The target was ribosome-binding factor A from Desulfurella.

Target sequence: MNTTKPYKRTQRVSSTLKKIISNVIEFDLNDERLKNVTITDVELSKDFKFAKIYFSSQLSELSKEEIATLINKSSSFISKKTCEKINLRTVPIFKFVYDKSVENGLKIEEILRQIKNE

Starting binder sequence: SLYEYRRLEKEINKLFDAMLEVLQEEVEDKRRKRELKRKVNESRRKLKRLARRMSDEEMRELASTIEELLAAPTARFHLRRFIEVIAQ

Co-folded model of the target and the binder:
């Protein structure tokens, strides 16, 4: 069970990357087909050479496979822009992967909203 | 049934314990942390109360949903979202 380990000190760097990557996709890449992409997590390798970027997409006419293809076509641009904004010396290779847990997450969120007011 | 409720109760406890761990690590302000822990534990109790009124099918579905969520690589993102929903 690895539920406690992903949120240690590497988590701070990954959280910053998540925010910057989102900004780059929205404002620097500026592709209308990718406007509704949400970055749900970033897994950065220890040597900073590789990052797996989990995403979800809502309100898109494109399938998750089509969106993944489009984002990954621009992965080098997104990585370069992201690194410029946070002054990373290493430019990691980004791989965008659809977050398969999004539906389960939304189900739980809705239940939590329901019970909050009793 | 009691069997299905006990299984669901275990998953609910795992979910809320995971949220408390995220809170402990990520919320720096001691007063805010205490407030959020209270709300998280209150939500745990409310969910258990709701669970006792579920059908066996609903119990199995929720238990599986929680189990799969917690096993996901992106579990931490969703745990933060759950805390935010509780905190509203």
């Amino acid at each position: 069970m690895n539920t406690t380990k992903p949120y240690k000190r590497t988590q701070r760097v990954s959280s910053t990357l998540k925010k910057i990557i989102s900004n780059v996709i929205e404002f620097d890449l500026n592709d209308e087909r990718l406007k509704n992409v949400t970055i749900t997590d970033v897994e950065l390798s220890k040597d900073f050479k590789f990052a797996k970027i989990y995403f979800s997409s809502q309100l898109s006419e494109l399938s998750k496979e089509e969106i993944a293809t489009l984002i990954n076509k621009s992965s080098s641009f997104i990585s370069k822009k992201t690194c410029e904004k946070i002054n990373l010396r290493t430019v990691p290779i980004f791989k965008f992967v659809y977050d398969k847990s999004v539906e389960n997450g939304l189900k739980i969120e809705e239940i939590l909203r329901q019970i909050k007011n009793e | 049934s009691l069997y299905e409720y006990r299984r669901l109760e275990k998953e609910i406890n795992k979910l809320f314990d995971a949220m408390l761990e995220v809170l402990q690590e990520e919320v720096e302000d001691k007063r805010r942390k205490r407030e959020l822990k209270r709300k998280v534990n209150e939500s745990r109790r409310k969910l258990k109360r709701l669970a006792r009124r579920m059908s066996d099918e609903e119990m199995r579905e929720l238990a599986s949903t929680i189990e799969e969520l917690l096993a996901a690589p992106t579990a931490r993102f969703h745990l933060r979202r759950f805390i935010e929903v509780i905190a509203q």

All structures and binding outcomes here were computed predictions, and none was checked by experiment.

## Step 1: E21D, L50M

Predicted binding with E21D and L50M held. On the binder's first helix, the shorter D21 gave up E21's hydrogen bond to target Y7, suggesting that the bond mattered little. On the second helix, M50 lay against target I115 as leucine had, one greasy side chain replacing another. The starting design remained the running best.

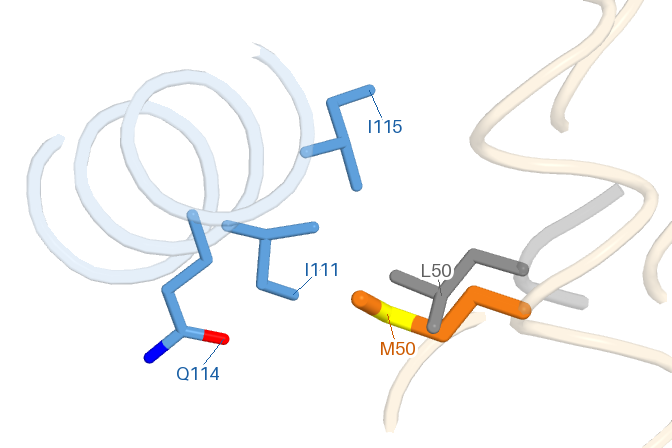
L50M near target I111, Q114 and I115, with the old side chain gray, the new one orange and target residues blue. Here and below, any dashes link polar atoms that lie close in one sampled model; some don't hold up in repeat predictions, and the text doesn't count them.

## Step 2: L50H, T74I, H78R

Modeling suggested that, upon L50H, T74I and H78R, the binder lost affinity. H50 kept target I115 and added a hydrogen bond to target E118. However, the binder's loop residue T74 and fourth-helix H78 had both hydrogen-bonded to target D99 and S101, and neither replacement did. Isoleucine has no hydroxyl, and arginine may have been too long for the site. The swaps were dropped.

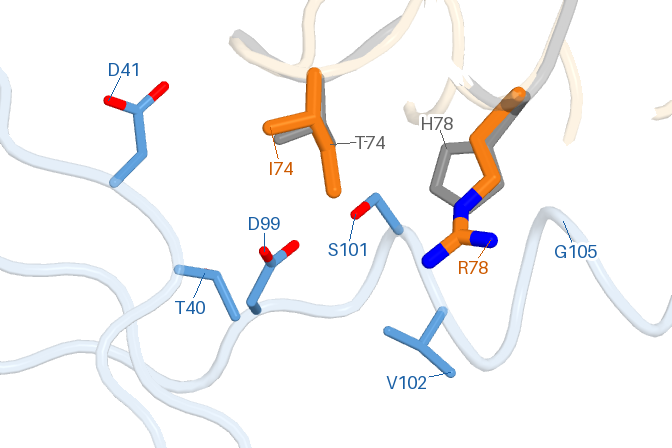
T74I and H78R near target D41, D99, S101 and V102, with the old binder laid onto the new pose.

## Step 3: E21R, L47F

Under E21R and L47F, predicted affinity held steady. R21 lost the bond to target Y7. In the second helix, L47 had only grazed target I111 and I115, whereas F47 settled against both and L112. The added hydrophobic contact brought no net gain, and the running best stood.

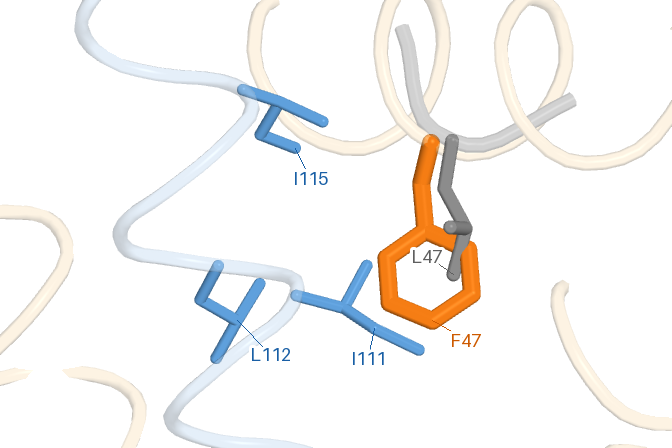
L47F beside target I111, L112 and I115.

## Step 4: S43M, K46S, R76L

Together, S43M, K46S and R76L left the modeled interaction about as strong as before. M43 reached target L112, I115 and K116, where serine had hardly made contact. Nearby, S46 gave up lysine's packing on target I115 and E118 and its bond to the K116 backbone, while L76 let go of target Y7. Gains and losses may have canceled, and nothing was carried forward.

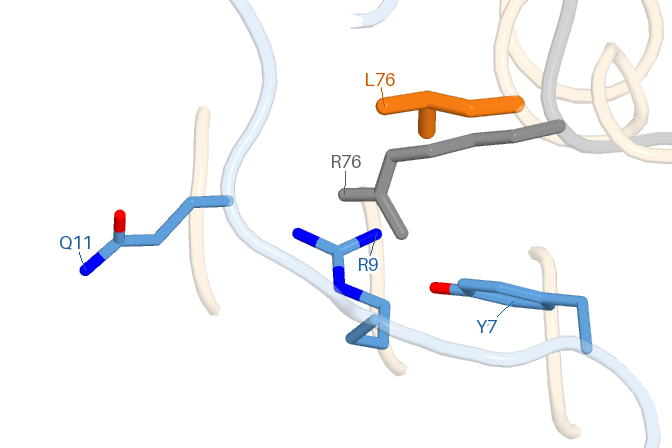
R76L near target Y7, R9 and Q11.

## Step 5: E25M, A72L, R81M

Predicted binding with E25M, A72L and R81M worsened. Binder position 25 had little contact either way. L72 pressed on target S101, which alanine had only brushed, and M81 lost arginine's salt bridge to target E109. Binder H78 also lost its bond to target D99, and binder L69 came away from target I108. The larger loop residue may have disturbed its neighbors, but no swap was tested alone. All were discarded.

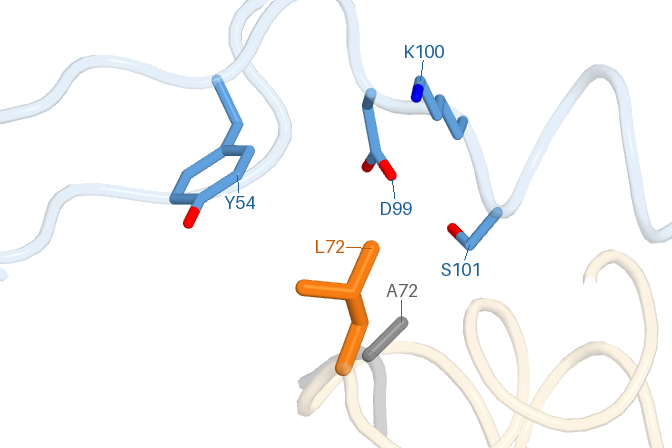
A72L near target Y54, D99 and S101, with the old binder laid onto the new pose.

## Step 6: T65L, F77Y

Modeling suggested that, upon T65L and F77Y, the binder gained affinity. On the third helix, L65 touched the same target residues as threonine: N104, K107 and I108. Leucine plausibly suited I108 and the hydrocarbon stem of K107 better, and it also favors a helix more. Y77 kept phenylalanine's contact with target T40. Either swap could have supplied the gain, and both entered the running best.

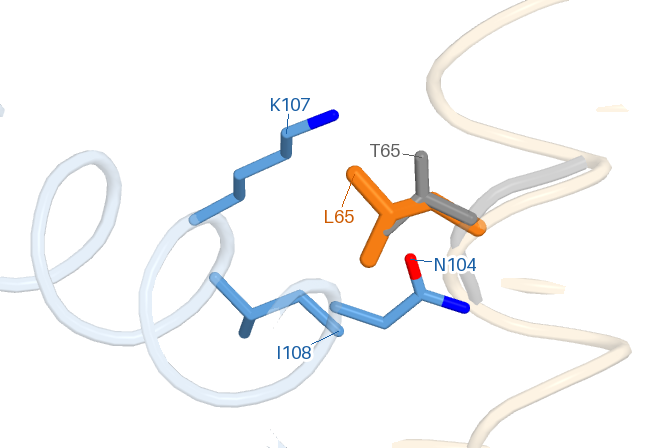
T65L against target N104, K107 and I108.

## Step 7: F16P, P73H, T74W

Under F16P, P73H and T74W, predicted affinity fell sharply. In the binder's loop, H73 touched target D41 where proline had touched Y54. W74 retained only target T40, losing threonine's packing on D41, Y54 and D99 and its bonds to D99 and S101. Binder H78 lost target D99 too. The bulky ring probably did not fit this polar site, and P16, though not in contact, may have bent the first helix. The running best was unchanged.

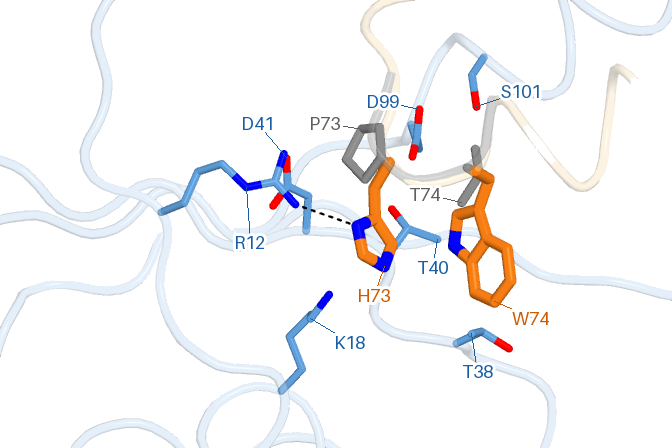
T74W and P73H near target T40, D41, D99 and S101, with the old binder laid onto the new pose.

## Step 8: P73R, R81V, F82M

The combination of P73R, R81V and F82M strengthened the predicted interaction. R73 kept target Y54 and reached E43, placing a positive charge by an acidic strand. V81 still rested on target E109, losing the salt bridge but also a likely repulsion from target R113. M82 kept the hydrophobic target residues I108 and L112 while releasing G105 and E109. Binder T74 and H78 stopped bonding to target S101 but held D99. The swaps' separate contributions were unknown, and all three joined the running best.

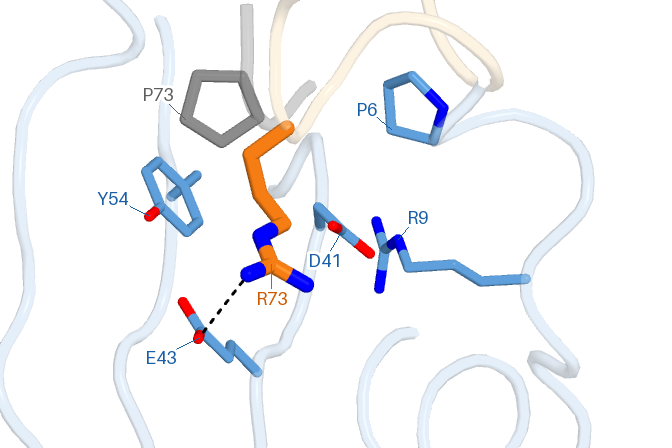
P73R beside target D41, E43 and Y54.

## Step 9: L47M, R73W

Predicted binding with L47M and R73W worsened. M47 extended leucine's contact with target I115 to I111 and L112. W73 kept target E43 and Y54, added R9 and D41, and formed hydrogen bonds involving R9 and the V42 backbone. These richer contacts did not explain the decline, although removing a positive charge near acidic residues may have contributed. Neither swap was kept.

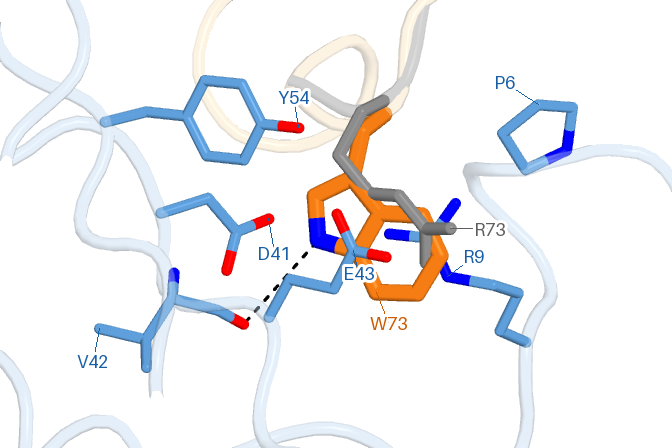
R73W among target R9, D41, V42, E43 and Y54.

## Step 10: K46Y, A71V, L79Y

Modeling suggested that, upon K46Y, A71V and L79Y, the binder lost much of its affinity. Y46 stayed on target I115 but lacked lysine's bonds to the backbone of K116 and E118. Since K46S had been tolerated in step 4, that seemed an incomplete explanation. Binder positions 71 and 79 made no lasting target contact, yet larger residues there could have shifted the helices, and binder H78 traded its bond to target D99 for one to S101. The swaps were set aside.

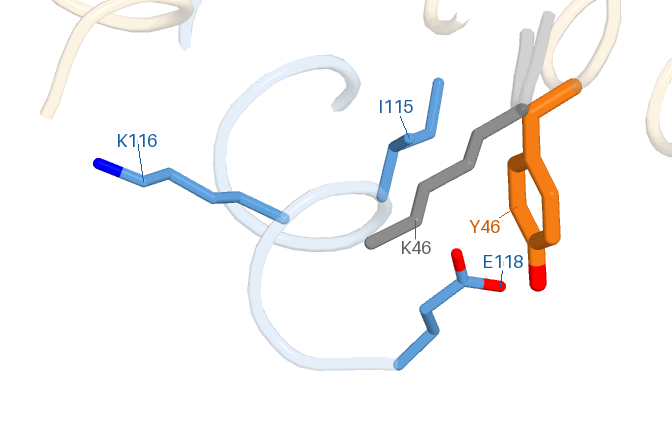
K46Y near target I115, K116 and E118.

## Step 11: A18L, L47K, L50N

Under A18L, L47K and L50N, predicted affinity dropped steeply. The complex could not be modeled with confidence, so the new contacts were unknown. Both binder leucines had lain against target I115, and a charged and a polar residue would probably be poor partners for it. L18 replaced an alanine away from the interface and might have crowded the fold. The running best stayed.

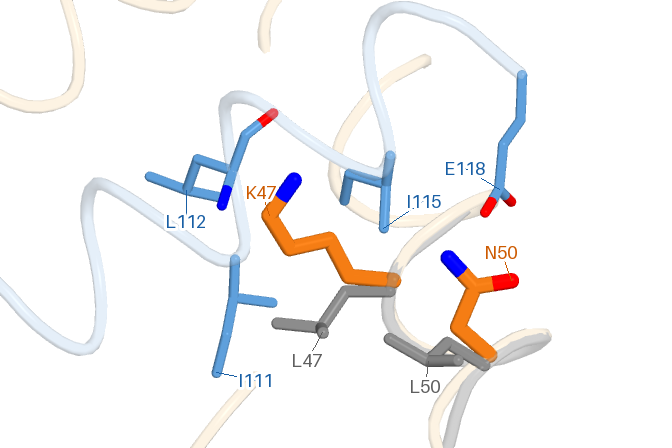
L47K and L50N near target I111, L112, I115 and E118, with the variant laid onto the earlier design's pose.

## Step 12: E21R, H78N, Q88E

Together, E21R, H78N and Q88E greatly weakened the predicted interaction. Binder position 21 remained out of contact, and the terminal E88 kept its backbone bond to target K116. The clearest change was at N78, which bonded to target S101 but lost histidine's bond to D99 and its packing on S101 and V102. Asparagine may have been too short to stand in for the ring. None of the swaps was retained.

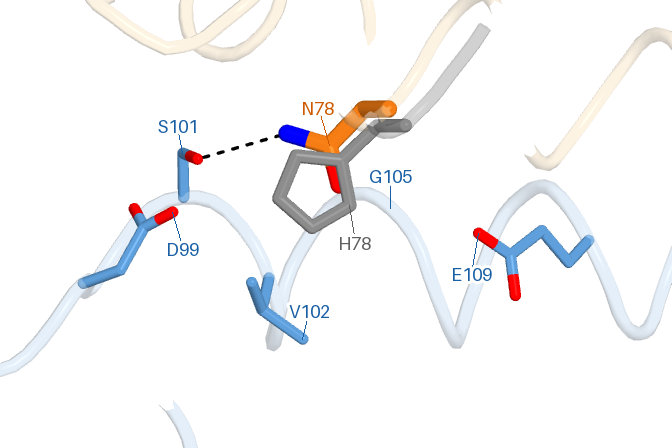
H78N near target D99, S101 and V102.

## Step 13: L47A, Q88D

Predicted binding with L47A and Q88D held. A47 scarcely reached target I115, and D88 lost the backbone bond to target K116. Meanwhile, binder F16 and L62 picked up target L112 and I111, respectively, perhaps compensating. Position 47 thus appeared not to need bulk. The running best was left as it was.

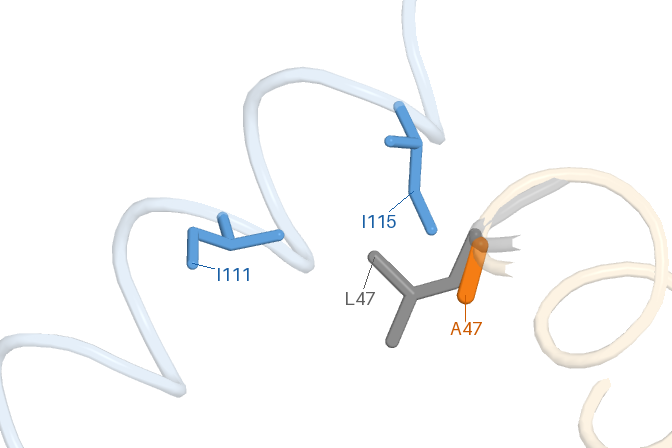
L47A near target I111 and I115.

## Step 14: L65G, R73K, L79F

Modeling suggested that, upon L65G, R73K and L79F, the binder suffered a large loss of affinity. G65 gave up leucine's packing on target N104, K107 and I108, and glycine also tends to loosen a helix. K73 kept the charge and target Y54 but no longer reached E43. F79 made no stable target contact, like the aromatic residue there in step 10. Any of these could have hurt, and all were dropped.

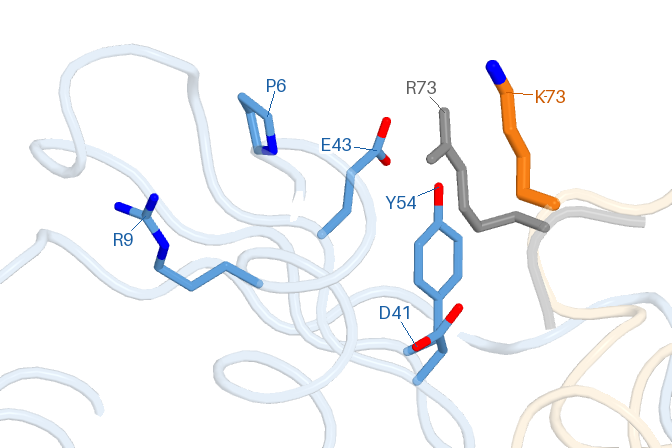
R73K near target D41, E43 and Y54.

## Step 15: L50F, L69I, A75M

Under L50F, L69I and A75M, predicted affinity went far down. F50 added target I111 and Q114 to I115, and on the third helix I69 added target N104 and G105 to I108. M75, like the alanine before it, had no steady target partner. Binder H78, however, again switched its bond from target D99 to S101, suggesting that the new shapes had displaced it. The swaps were not carried forward.

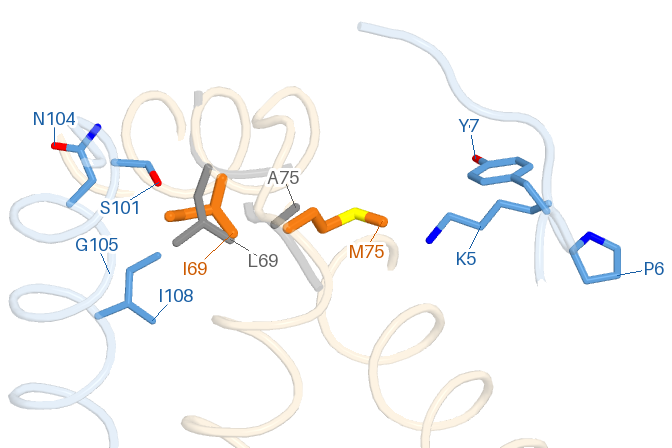
L69I and A75M near target S101, N104, G105 and I108.

## Step 16: A71M, H78N, Q88Y

The set A71M, H78N and Q88Y weakened the modeled interaction. M71 stayed clear of the target, and Y88 preserved the backbone bond to target K116. As in step 12, N78 bonded to target S101 and lost D99 and V102. A repeat with different companion swaps strengthened the inference that histidine mattered. The running best stood.

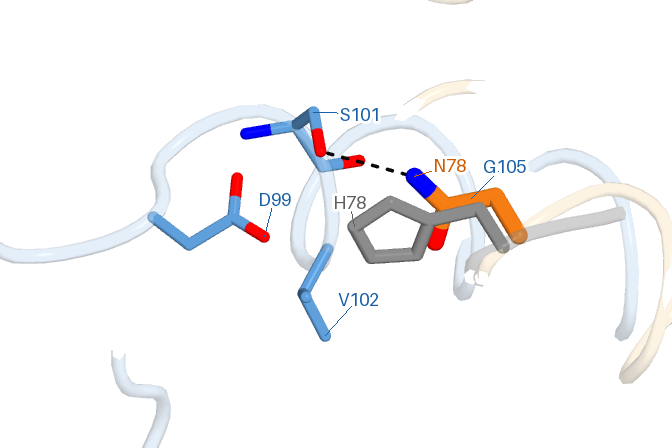
H78N beside target D99, S101 and V102.

## What the predictions favored

The best design overall came from step 8 and carried T65L, F77Y, P73R, R81V and F82M. Its interface was confidently modeled, and its predicted binding was far better than the starting design's.

Final binder sequence: SLYEYRRLEKEINKLFDAMLEVLQEEVEDKRRKRELKRKVNESRRKLKRLARRMSDEEMRELASLIEELLAARTARYHLRVMIEVIAQ

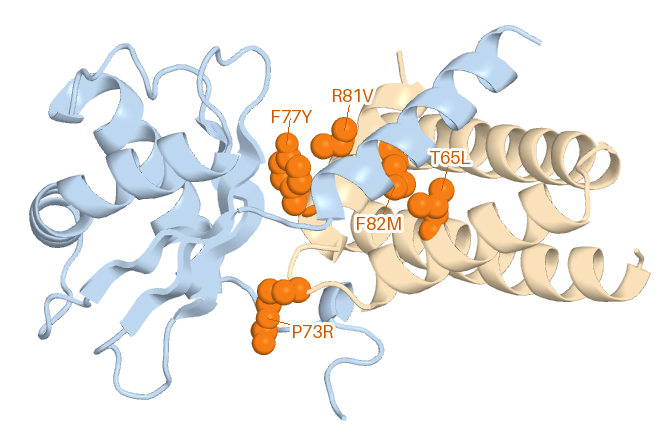
The whole final complex, with the target pale blue, the binder pale orange and side chains that differ from the start as orange spheres.

Along the target helix bearing I108, L112 and I115, the predictions favored hydrophobic binder side chains of moderate size: L50, L65, L69, M82, V85 and I86. Binder E68 added a hydrogen bond to target N104, and V81 showed that a salt bridge to target E109 was dispensable. By the target's strands, the favored design placed R73 against E43 and Y54, and Y77 against T38 and T40.

The most consistent preference was for binder T74 and H78, polar side chains that could both hydrogen-bond to target D99. Every variant that lost the H78 bond was predicted to bind less well, even when a bond to target S101 took its place.

The predictions argued against replacing that pair, and against glycine at binder position 65, aromatics at 79, or polar residues at both 47 and 50, though each was tried only alongside other swaps. Above all, they favored keeping the contacts around target D99 intact over adding bulk to touch more of the target.